# Side-chain replacements in a minibinder against a Paenibacillaceae universal stress protein

The target was a universal stress protein from Paenibacillaceae.

Target sequence: MSEYKHILVAIDGSQHAMKALEAAKTLSKQLQGEPHLTVLHVNPALSMNEPPVGVDVDERIEEEGRHILEPASDFLKDEGISYRMLTGHGDPASIICQSAEQEQADLIIMGTRGKGLVSEIILGSVSHHVIQHAPCPVLTVK

Starting binder sequence: MEEKEEIMLYFRGKLVAKISISEEYIEVDFDHISLSIRKENLKKNPEKFKQLLKAILKYYLENQ

The two are predicted to dock like this:
């Protein structure tokens, strides 16, 4: 069957991530299968020194995720698109690949890093790792 | 250290796509958007990836 049922969109609050989300919206309307979009933000800030006492690390992480995910939800709502927001914690490349396997994603869409030493085709370390290890095709947007 | 083949696709004198073929992957680059596909996945369902490429082309053309 040529249907796309699950698309994973990874975002980090950058301009490239918003462009990836725009591409995901447009492509989801064109692909057969009425795919469900999972919009994933991975919070890598778990390497903080020590919130030893009375600080809810999960609460801060979720607040940062909302700051990134709420504009994405606003962009997708009222478009007739099935979607959900998801926050992951840990190494972004690993969590993206793991989430794609768990969701049985047919496609991963994510931003690329455009501002390296060679500006035209520089993948960030996250997108490079995802391309190498993902269980499905990876679309990068810059 | 990779053996890559690169194919440049032109339409009316303009570069439309660059296709890079490596040992495990095919990469199709349309300037602002790039698709990376494992060869084994392409072999399993070529029509699914044909559909995806058509959708990407439509997206690219609508954003000119």
């Amino acid at each position: 069957m040529s249907e796309y049922k699950h698309i994973l969109v990874a975002i980090d609050g950058s301009q490239h991530a918003m462009k990836a989300l725009e591409a995901a919206k447009t492509l989801s309307k064109q692909l057969q299968g009425e795919p469900h979009l999972t919009v994933l933000h991975v919070n890598p800030a778990l390497s903080m020194n020590e919130p030893p006492v009375g600080v809810d690390v999960d609460e801060r992480i979720e607040e940062e995720g909302r700051h990134i995910l709420e504009p994405a939800s606003d962009f997708l709502k009222d478009e007739g698109i099935s979607y959900r927001m998801l926050t992951g914690h840990g190494d972004p490349a690993s969590i993206i690949c793991q989430s794609a396997e768990q969701e049985q994603a047919d496609l991963i869409i994510m931003g690329t890093r455009g501002k390296g030493l060679v500006s035209e085709i520089i993948l960030g370390s996250v997108s490079h790792h995802v391309i190498q290890h993902a269980p499905c095709p990876v679309l990068t947007v810059k | 250290m990779e053996e890559k083949e690169e194919i440049m696709l032109y339409f009316r004198g303009k570069l439309v796509a660059k296709i890079s073929i490596s040992e495990e992957y095919i990469e199709v680059d349309f300037d602002h958007i790039s698709l990376s596909i494992r060869k084994e996945n392409l072999k399993k369902n070529p029509e699914k990836f044909k559909q995806l490429l058509k959708a990407i082309l439509k997206y690219y053309l609508e954003n000119q």

Nothing here was measured at the bench: all structures and binding outcomes are computational predictions.

## 1. Q51M/L52F/Y59H

All three replacements were in the binder's second helix. Q51 had hydrogen-bonded to the backbone of target S2 and Q32 and rested against Y4, L31 and Q32. Binder L52 had touched target Y4, L31 and L107, and Y59 had covered target A23 and T26.

So, this mutant versus the starting design: the mutant was predicted to bind more weakly.

M51 lost the hydrogen bonds, which a methionine side chain cannot readily supply, and H59 kept only target T26. F52 reached target L27, L31, D106 and L107 but left Y4. Any of these could have contributed, and the starting design remained the current lead.

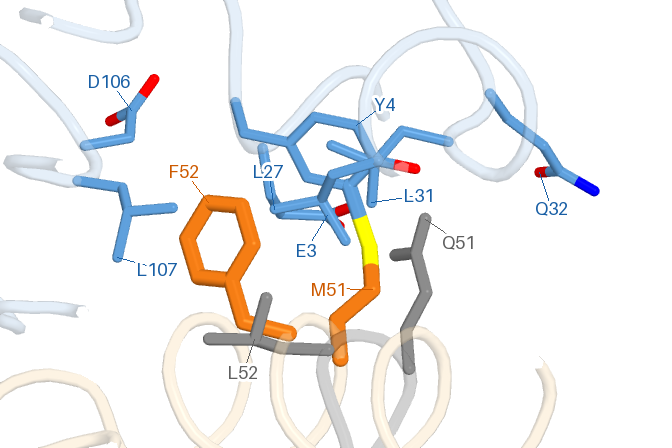
L52F and Q51M near target Y4, L31, Q32 and L107, with old side chains in gray, new ones in orange and target residues in blue. Throughout, dashed lines are the polar contacts of just the one model drawn; the description keeps to bonds found in a majority of the models.

## 2. E23R

Binder E23 sat in a loop and had no lasting contact with the target. The modelled result was essentially no change from the current lead.

R23 found no partner either, although binder H32 picked up some packing against target K142. The charge reversal probably lay too far from the interface to matter, and it was not kept.

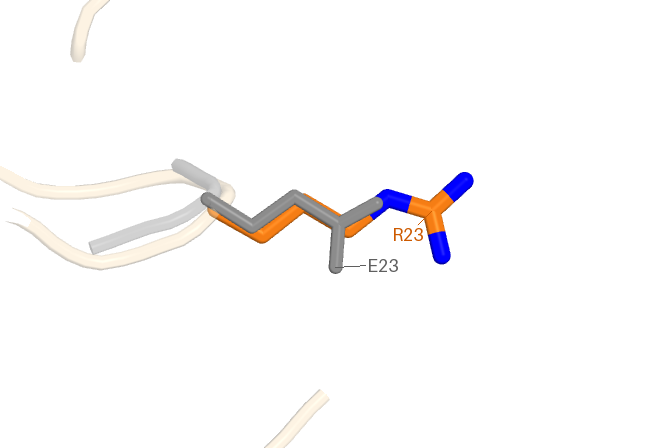
E23R, with no target residue near enough to be drawn.

## 3. K48L

K48, in the binder's second helix, had packed against target S2, Y4 and D106. It also had hydrogen bonds with E3 and Y4 and a salt bridge to D106. Grafting K48L onto the current lead loosened its predicted grip.

L48 still lay along the target's N-terminus and kept the backbone bond to Y4, but the salt bridge and the bond to E3 were gone. Binder Q51 also slipped off target Y4 and L31. Leucine could imitate lysine's hydrocarbon stem, so the missing charged tip was the likely problem.

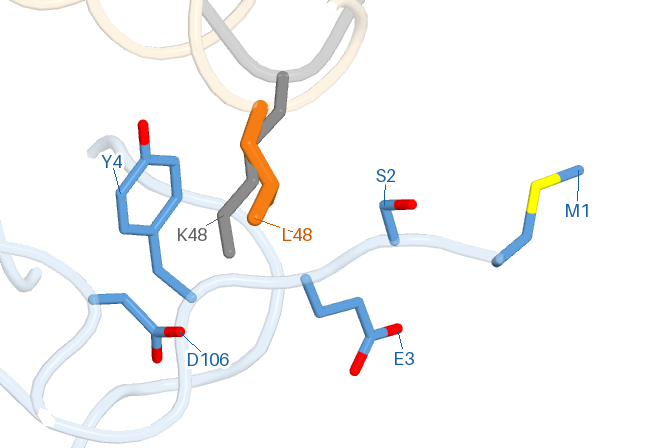
K48L beside target S2, E3, Y4 and D106.

## 4. D31Q/L35W/K48E

Binder loop residue D31 had made a backbone hydrogen bond to target K142. L35, on the binder's fourth strand, had rested on target L139, and K48 had paired with target D106. Following these replacements, the binder was expected to bind far less tightly.

No reliable bound arrangement emerged. Glutamate could have repelled target D106, and tryptophan could have crowded L139, but their effects were not separable.

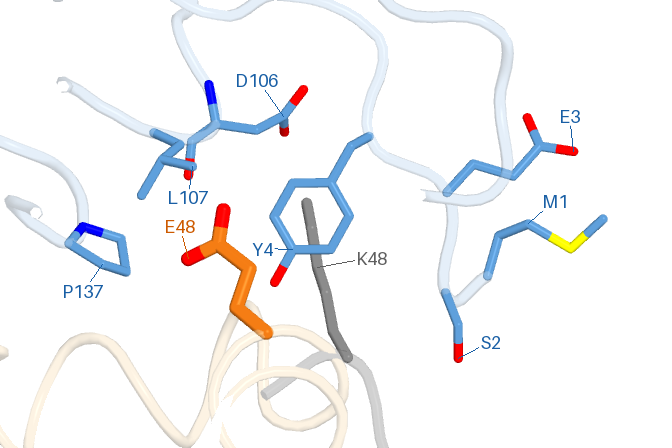
K48E near target Y4 and D106, with the mutant overlaid on the earlier design's pose.

## 5. L35F/S36N/Q51K

Next to binder L35 and its contact with target L139, S36 had touched target I131 and paired backbone to backbone with V138. Binder Q51 had bonded to target S2 and Q32. So, against the current lead, this mutant came out far weaker in the prediction.

Its position on the target was uncertain, leaving no trustworthy contacts to inspect. A larger ring at the strand pairing or a charge near target L31 might have interfered, but neither was tested alone in this mutant.

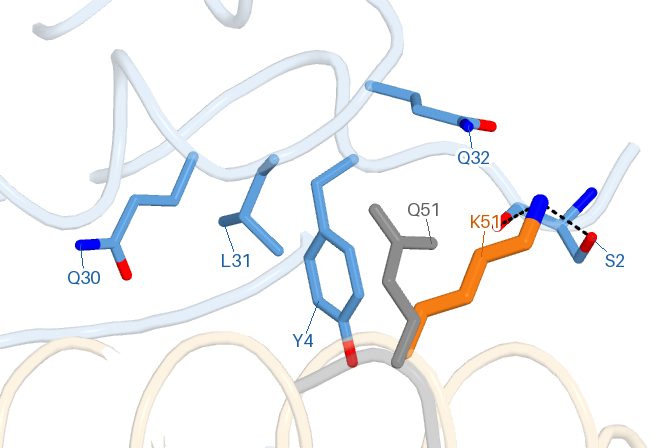
Q51K near target S2, Y4, L31 and Q32.

## 6. L35F

Here only binder L35, the partner of target L139, was replaced. The computed verdict was a regression from the current lead.

F35 still touched L139, so the contacts alone did not explain the loss. A rigid aromatic ring may have been too bulky for the space beside the paired strands.

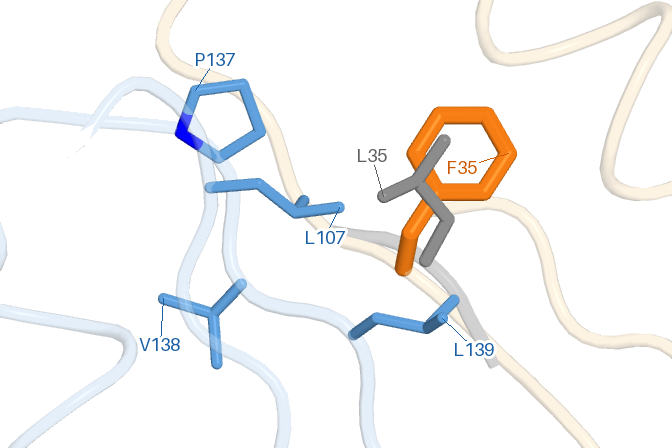
L35F beside target L107, P137, V138 and L139.

## 7. D29Q/L35E/R38K

D29, on the binder's third strand, had only grazed target I121. On the fourth strand, L35 had packed against target L139, and R38 had hydrogen-bonded to the backbone of target Q132. Putting these replacements into the current lead weakened its predicted hold.

The binder adopted a different pose, in which none of the new residues kept a stable contact. Burying glutamate against a leucine is costly, which made L35E a plausible but unproven cause.

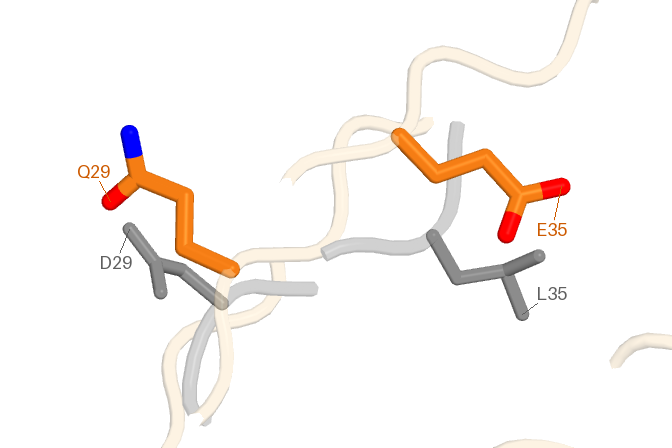
L35E and D29Q, with the old binder overlaid on the new pose and no target residue near enough to be drawn.

## 8. D31E/L52A/E62L

Binder D31 had bonded through its backbone to target K142, and L52 had filled the space among target Y4, L31 and L107. E62, late in the binder's second helix, had brushed target Q30. With these changes, the binder was expected to bind less tightly.

E31 lost the hydrogen bond, A52 scarcely reached target Y4 and L31, and L62 added nothing at Q30. Alanine probably left a hydrophobic hollow underfilled, though the lost bonds, including that from binder Q51 to target Q32, could also have mattered.

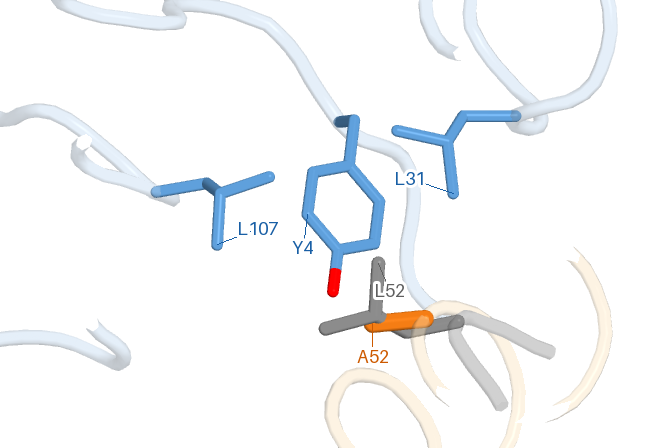
L52A near target Y4, L31 and L107.

## 9. L52F

This replacement isolated binder L52, which had nestled against target Y4, L31 and L107. So, L52F versus the current lead: the mutant was predicted to be much weaker.

No dependable pose was found, suggesting that phenylalanine fitted the hollow poorly. The first mutant had carried the same ring with a smaller penalty, so its cost apparently depended on the surrounding residues.

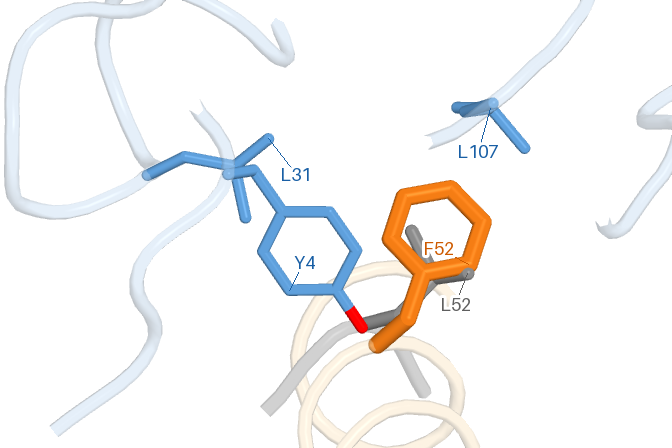
L52F near target Y4, L31 and L107.

## 10. S34T/S36N/K43A

Binder S34 and S36 had paired their backbones with target T140 and V138, respectively, and S36 had also touched I131. K43, in the binder's first helix, had no persistent target contact. The computed result was an improvement on the current lead.

T34 and N36 kept the same contacts, and A43 made none, so the interface offered no clear explanation. Threonine favors strands and might have steadied the pairing, but no replacement could be credited individually. S36N, also present in the fifth mutant, was evidently tolerable here. All three were carried forward as the current lead.

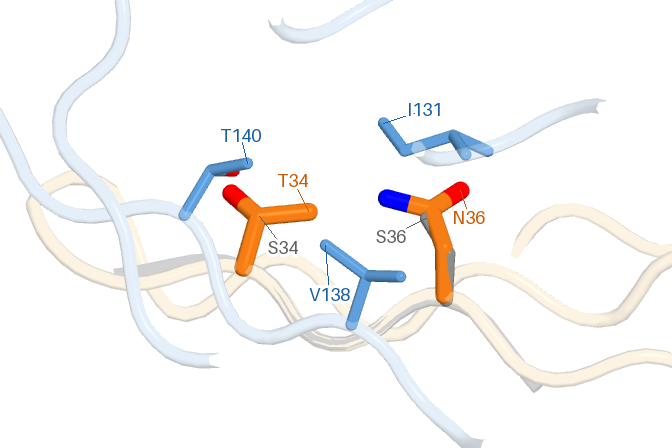
S36N and S34T alongside target I131, V138 and T140.

## 11. L52W

Binder L52 had been the hydrophobic partner of target Y4, L31 and L107. Grafting tryptophan into that position loosened the modelled grip.

W52 touched target Y4 and D106 but neither leucine. Binder K48 lost its hydrogen bonds to target E3 and Y4, and new bonds elsewhere, including those to target A134, did not compensate. The large ring seemed to have disturbed its neighbors without filling the hollow, and leucine was retained.

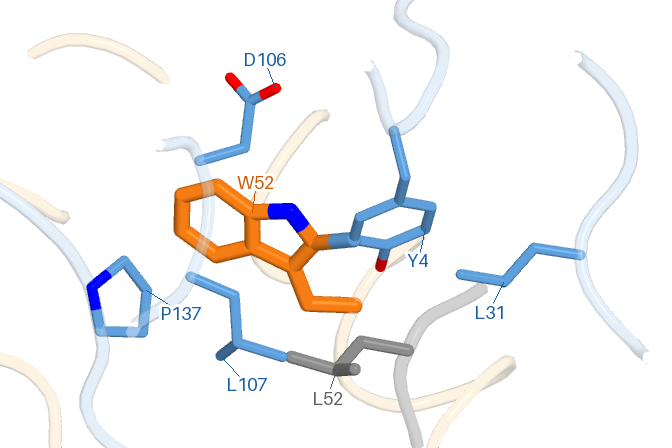
L52W among target Y4, L31, D106, L107 and P137.

## 12. L35V/N41I/I56A

Binder L35 and I56 had both leaned on target L139, while N41, in the binder's first helix, had just skimmed target P135 and C136. Following these replacements, the binder was predicted to bind more tightly.

V35 kept L139, I41 packed against P135 and C136, and A56 only grazed target L27 and L139. Binder F49 and L52 gained contact with target P137, and R38 moved its hydrogen bond from the backbone of Q132 to that of A134. Isoleucine plausibly suited the nonpolar proline loop, while the smaller residues may have let the binder settle differently. The three were kept together as the current lead, their separate contributions unknown.

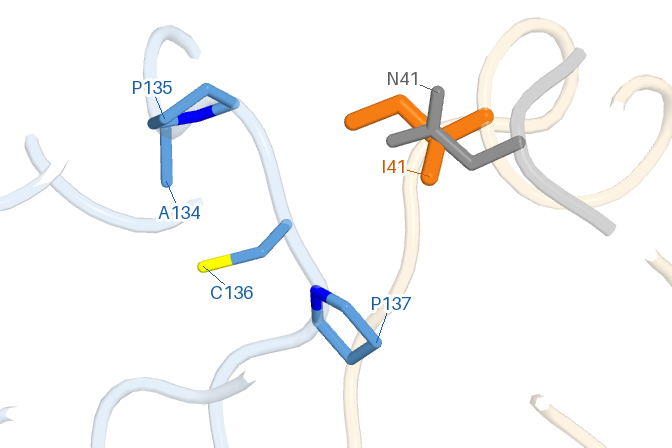
N41I beside target A134, P135, C136 and P137.

## 13. Y25N/L52M/E62K

In the current lead, Y25 on the third strand had rested on target Q132. Binder L52 had touched target L107 and P137, and E62 had made glancing contact with target Q30. So, compared with that design, the mutant was predicted to bind far more weakly.

It had no convincing docked pose. Flexible methionine may have replaced leucine poorly, consistent with the other changes at binder position 52, but the accompanying replacements could not be excluded.

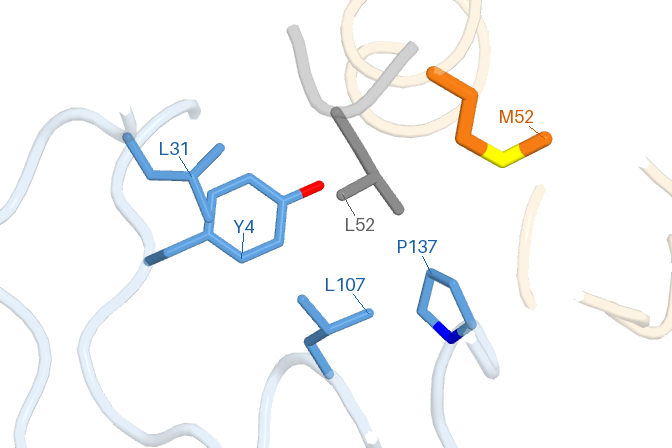
L52M near target Y4, L31, L107 and P137, with the mutant overlaid on the earlier design's pose.

## 14. I33F/I37Y/A55E

I33 and I37, on the binder's fourth strand, had packed against target V141 and P137, respectively. A55, in its second helix, had sat against target L31. The modelled outcome was a large regression from the current lead.

The complex could not be placed with confidence. Each replacement added bulk at a nonpolar contact, and A55E also brought a charge toward leucine, so several explanations were possible.

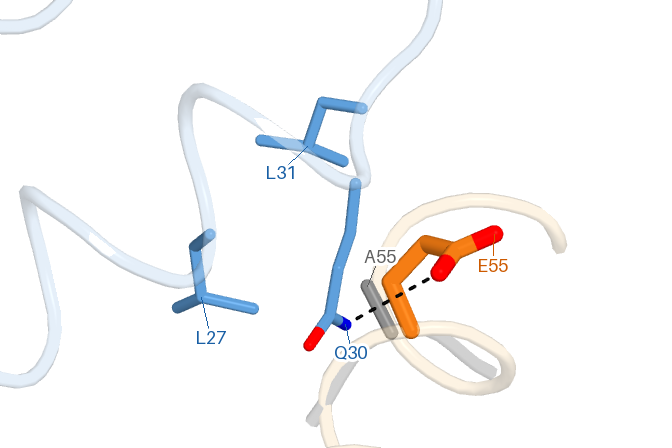
A55E near target L27, Q30 and L31.

## 15. Y59E

Binder Y59 had lain across A23 and T26 on a target helix. Swapping in glutamate sharply loosened the predicted grip.

Again, no credible pose resulted. Tyrosine's broad ring probably covered this shallow patch better than a smaller, charged side chain could, and nearby target E22 may have added repulsion. Histidine's reduced coverage in the first mutant fitted the same picture.

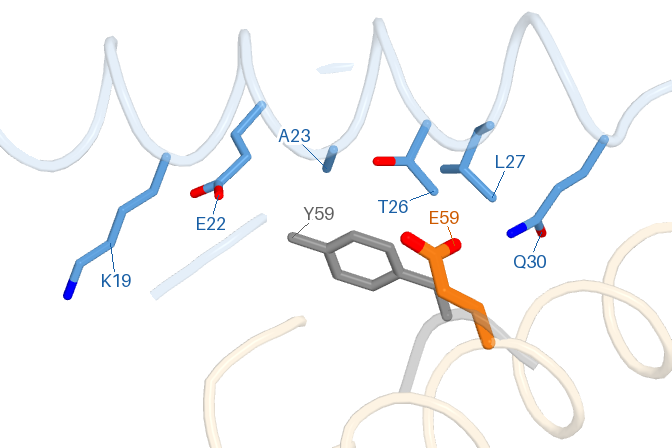
Y59E near target E22, A23 and T26, with the mutant overlaid on the earlier design's pose.

## 16. Y25T

Binder Y25 had retained only its packing against target Q132. Following Y25T, the binder was expected to bind more tightly, and this mutant became the current lead.

T25 made no sustained target contact, and binder I41 lost target C136, so the contacts did not account for the gain. Threonine may have supported the binder's own strand, something the asparagine tried earlier would do less well.

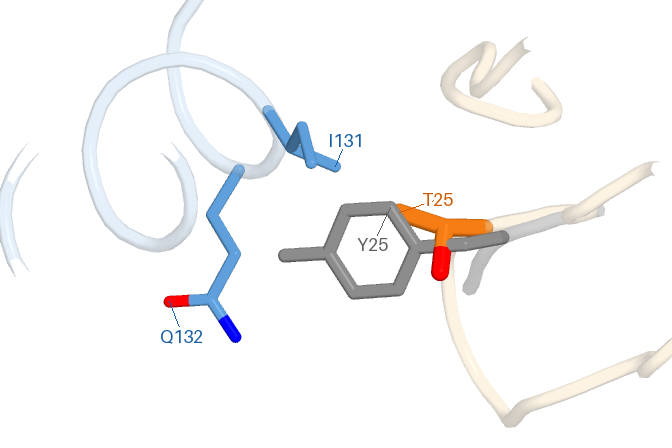
Y25T near target I131 and Q132.

## The final design and what the predictions favored

The best design carried Y25T/S34T/L35V/S36N/N41I/K43A/I56A. It was predicted to bind far better than the start, with a confidently modelled interface.

Final binder sequence: MEEKEEIMLYFRGKLVAKISISEETIEVDFDHITVNIRKEILAKNPEKFKQLLKAALKYYLENQ

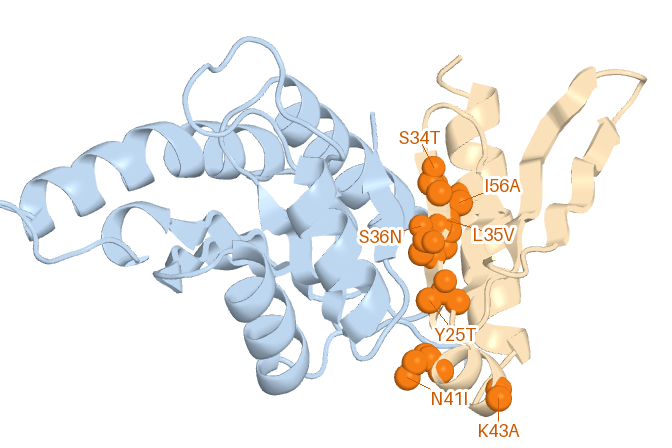
The final complex, with the target in pale blue, the binder in pale orange and side chains that differ from the start as orange spheres.

The predictions favored a binder strand running along the target's last strand, with the backbones of binder H32, T34 and N36 paired to target K142, T140 and V138. Compact aliphatic side chains at binder 33, 35 and 37 covered target V141, L139 and P137. Binder I41 and F49 added nonpolar contact with target P135 and P137, while R38 bonded to the backbone of A134.

On the second helix, the predictions favored lysine at 48 for target D106 and the N-terminus, leucine at 52 for L107 and P137, and tyrosine at 59 for A23 and T26. Alanine at 55 against target L31 also seemed worth keeping, though it was never tested alone. Binder position 25 did not need to touch the target.

The clearest things to avoid were aromatic bulk at binder 35 or 52, loss of the positive charge at 48, and glutamate at 59. Acids facing target L139 or L31 also looked unfavorable, although that evidence came only from combined replacements.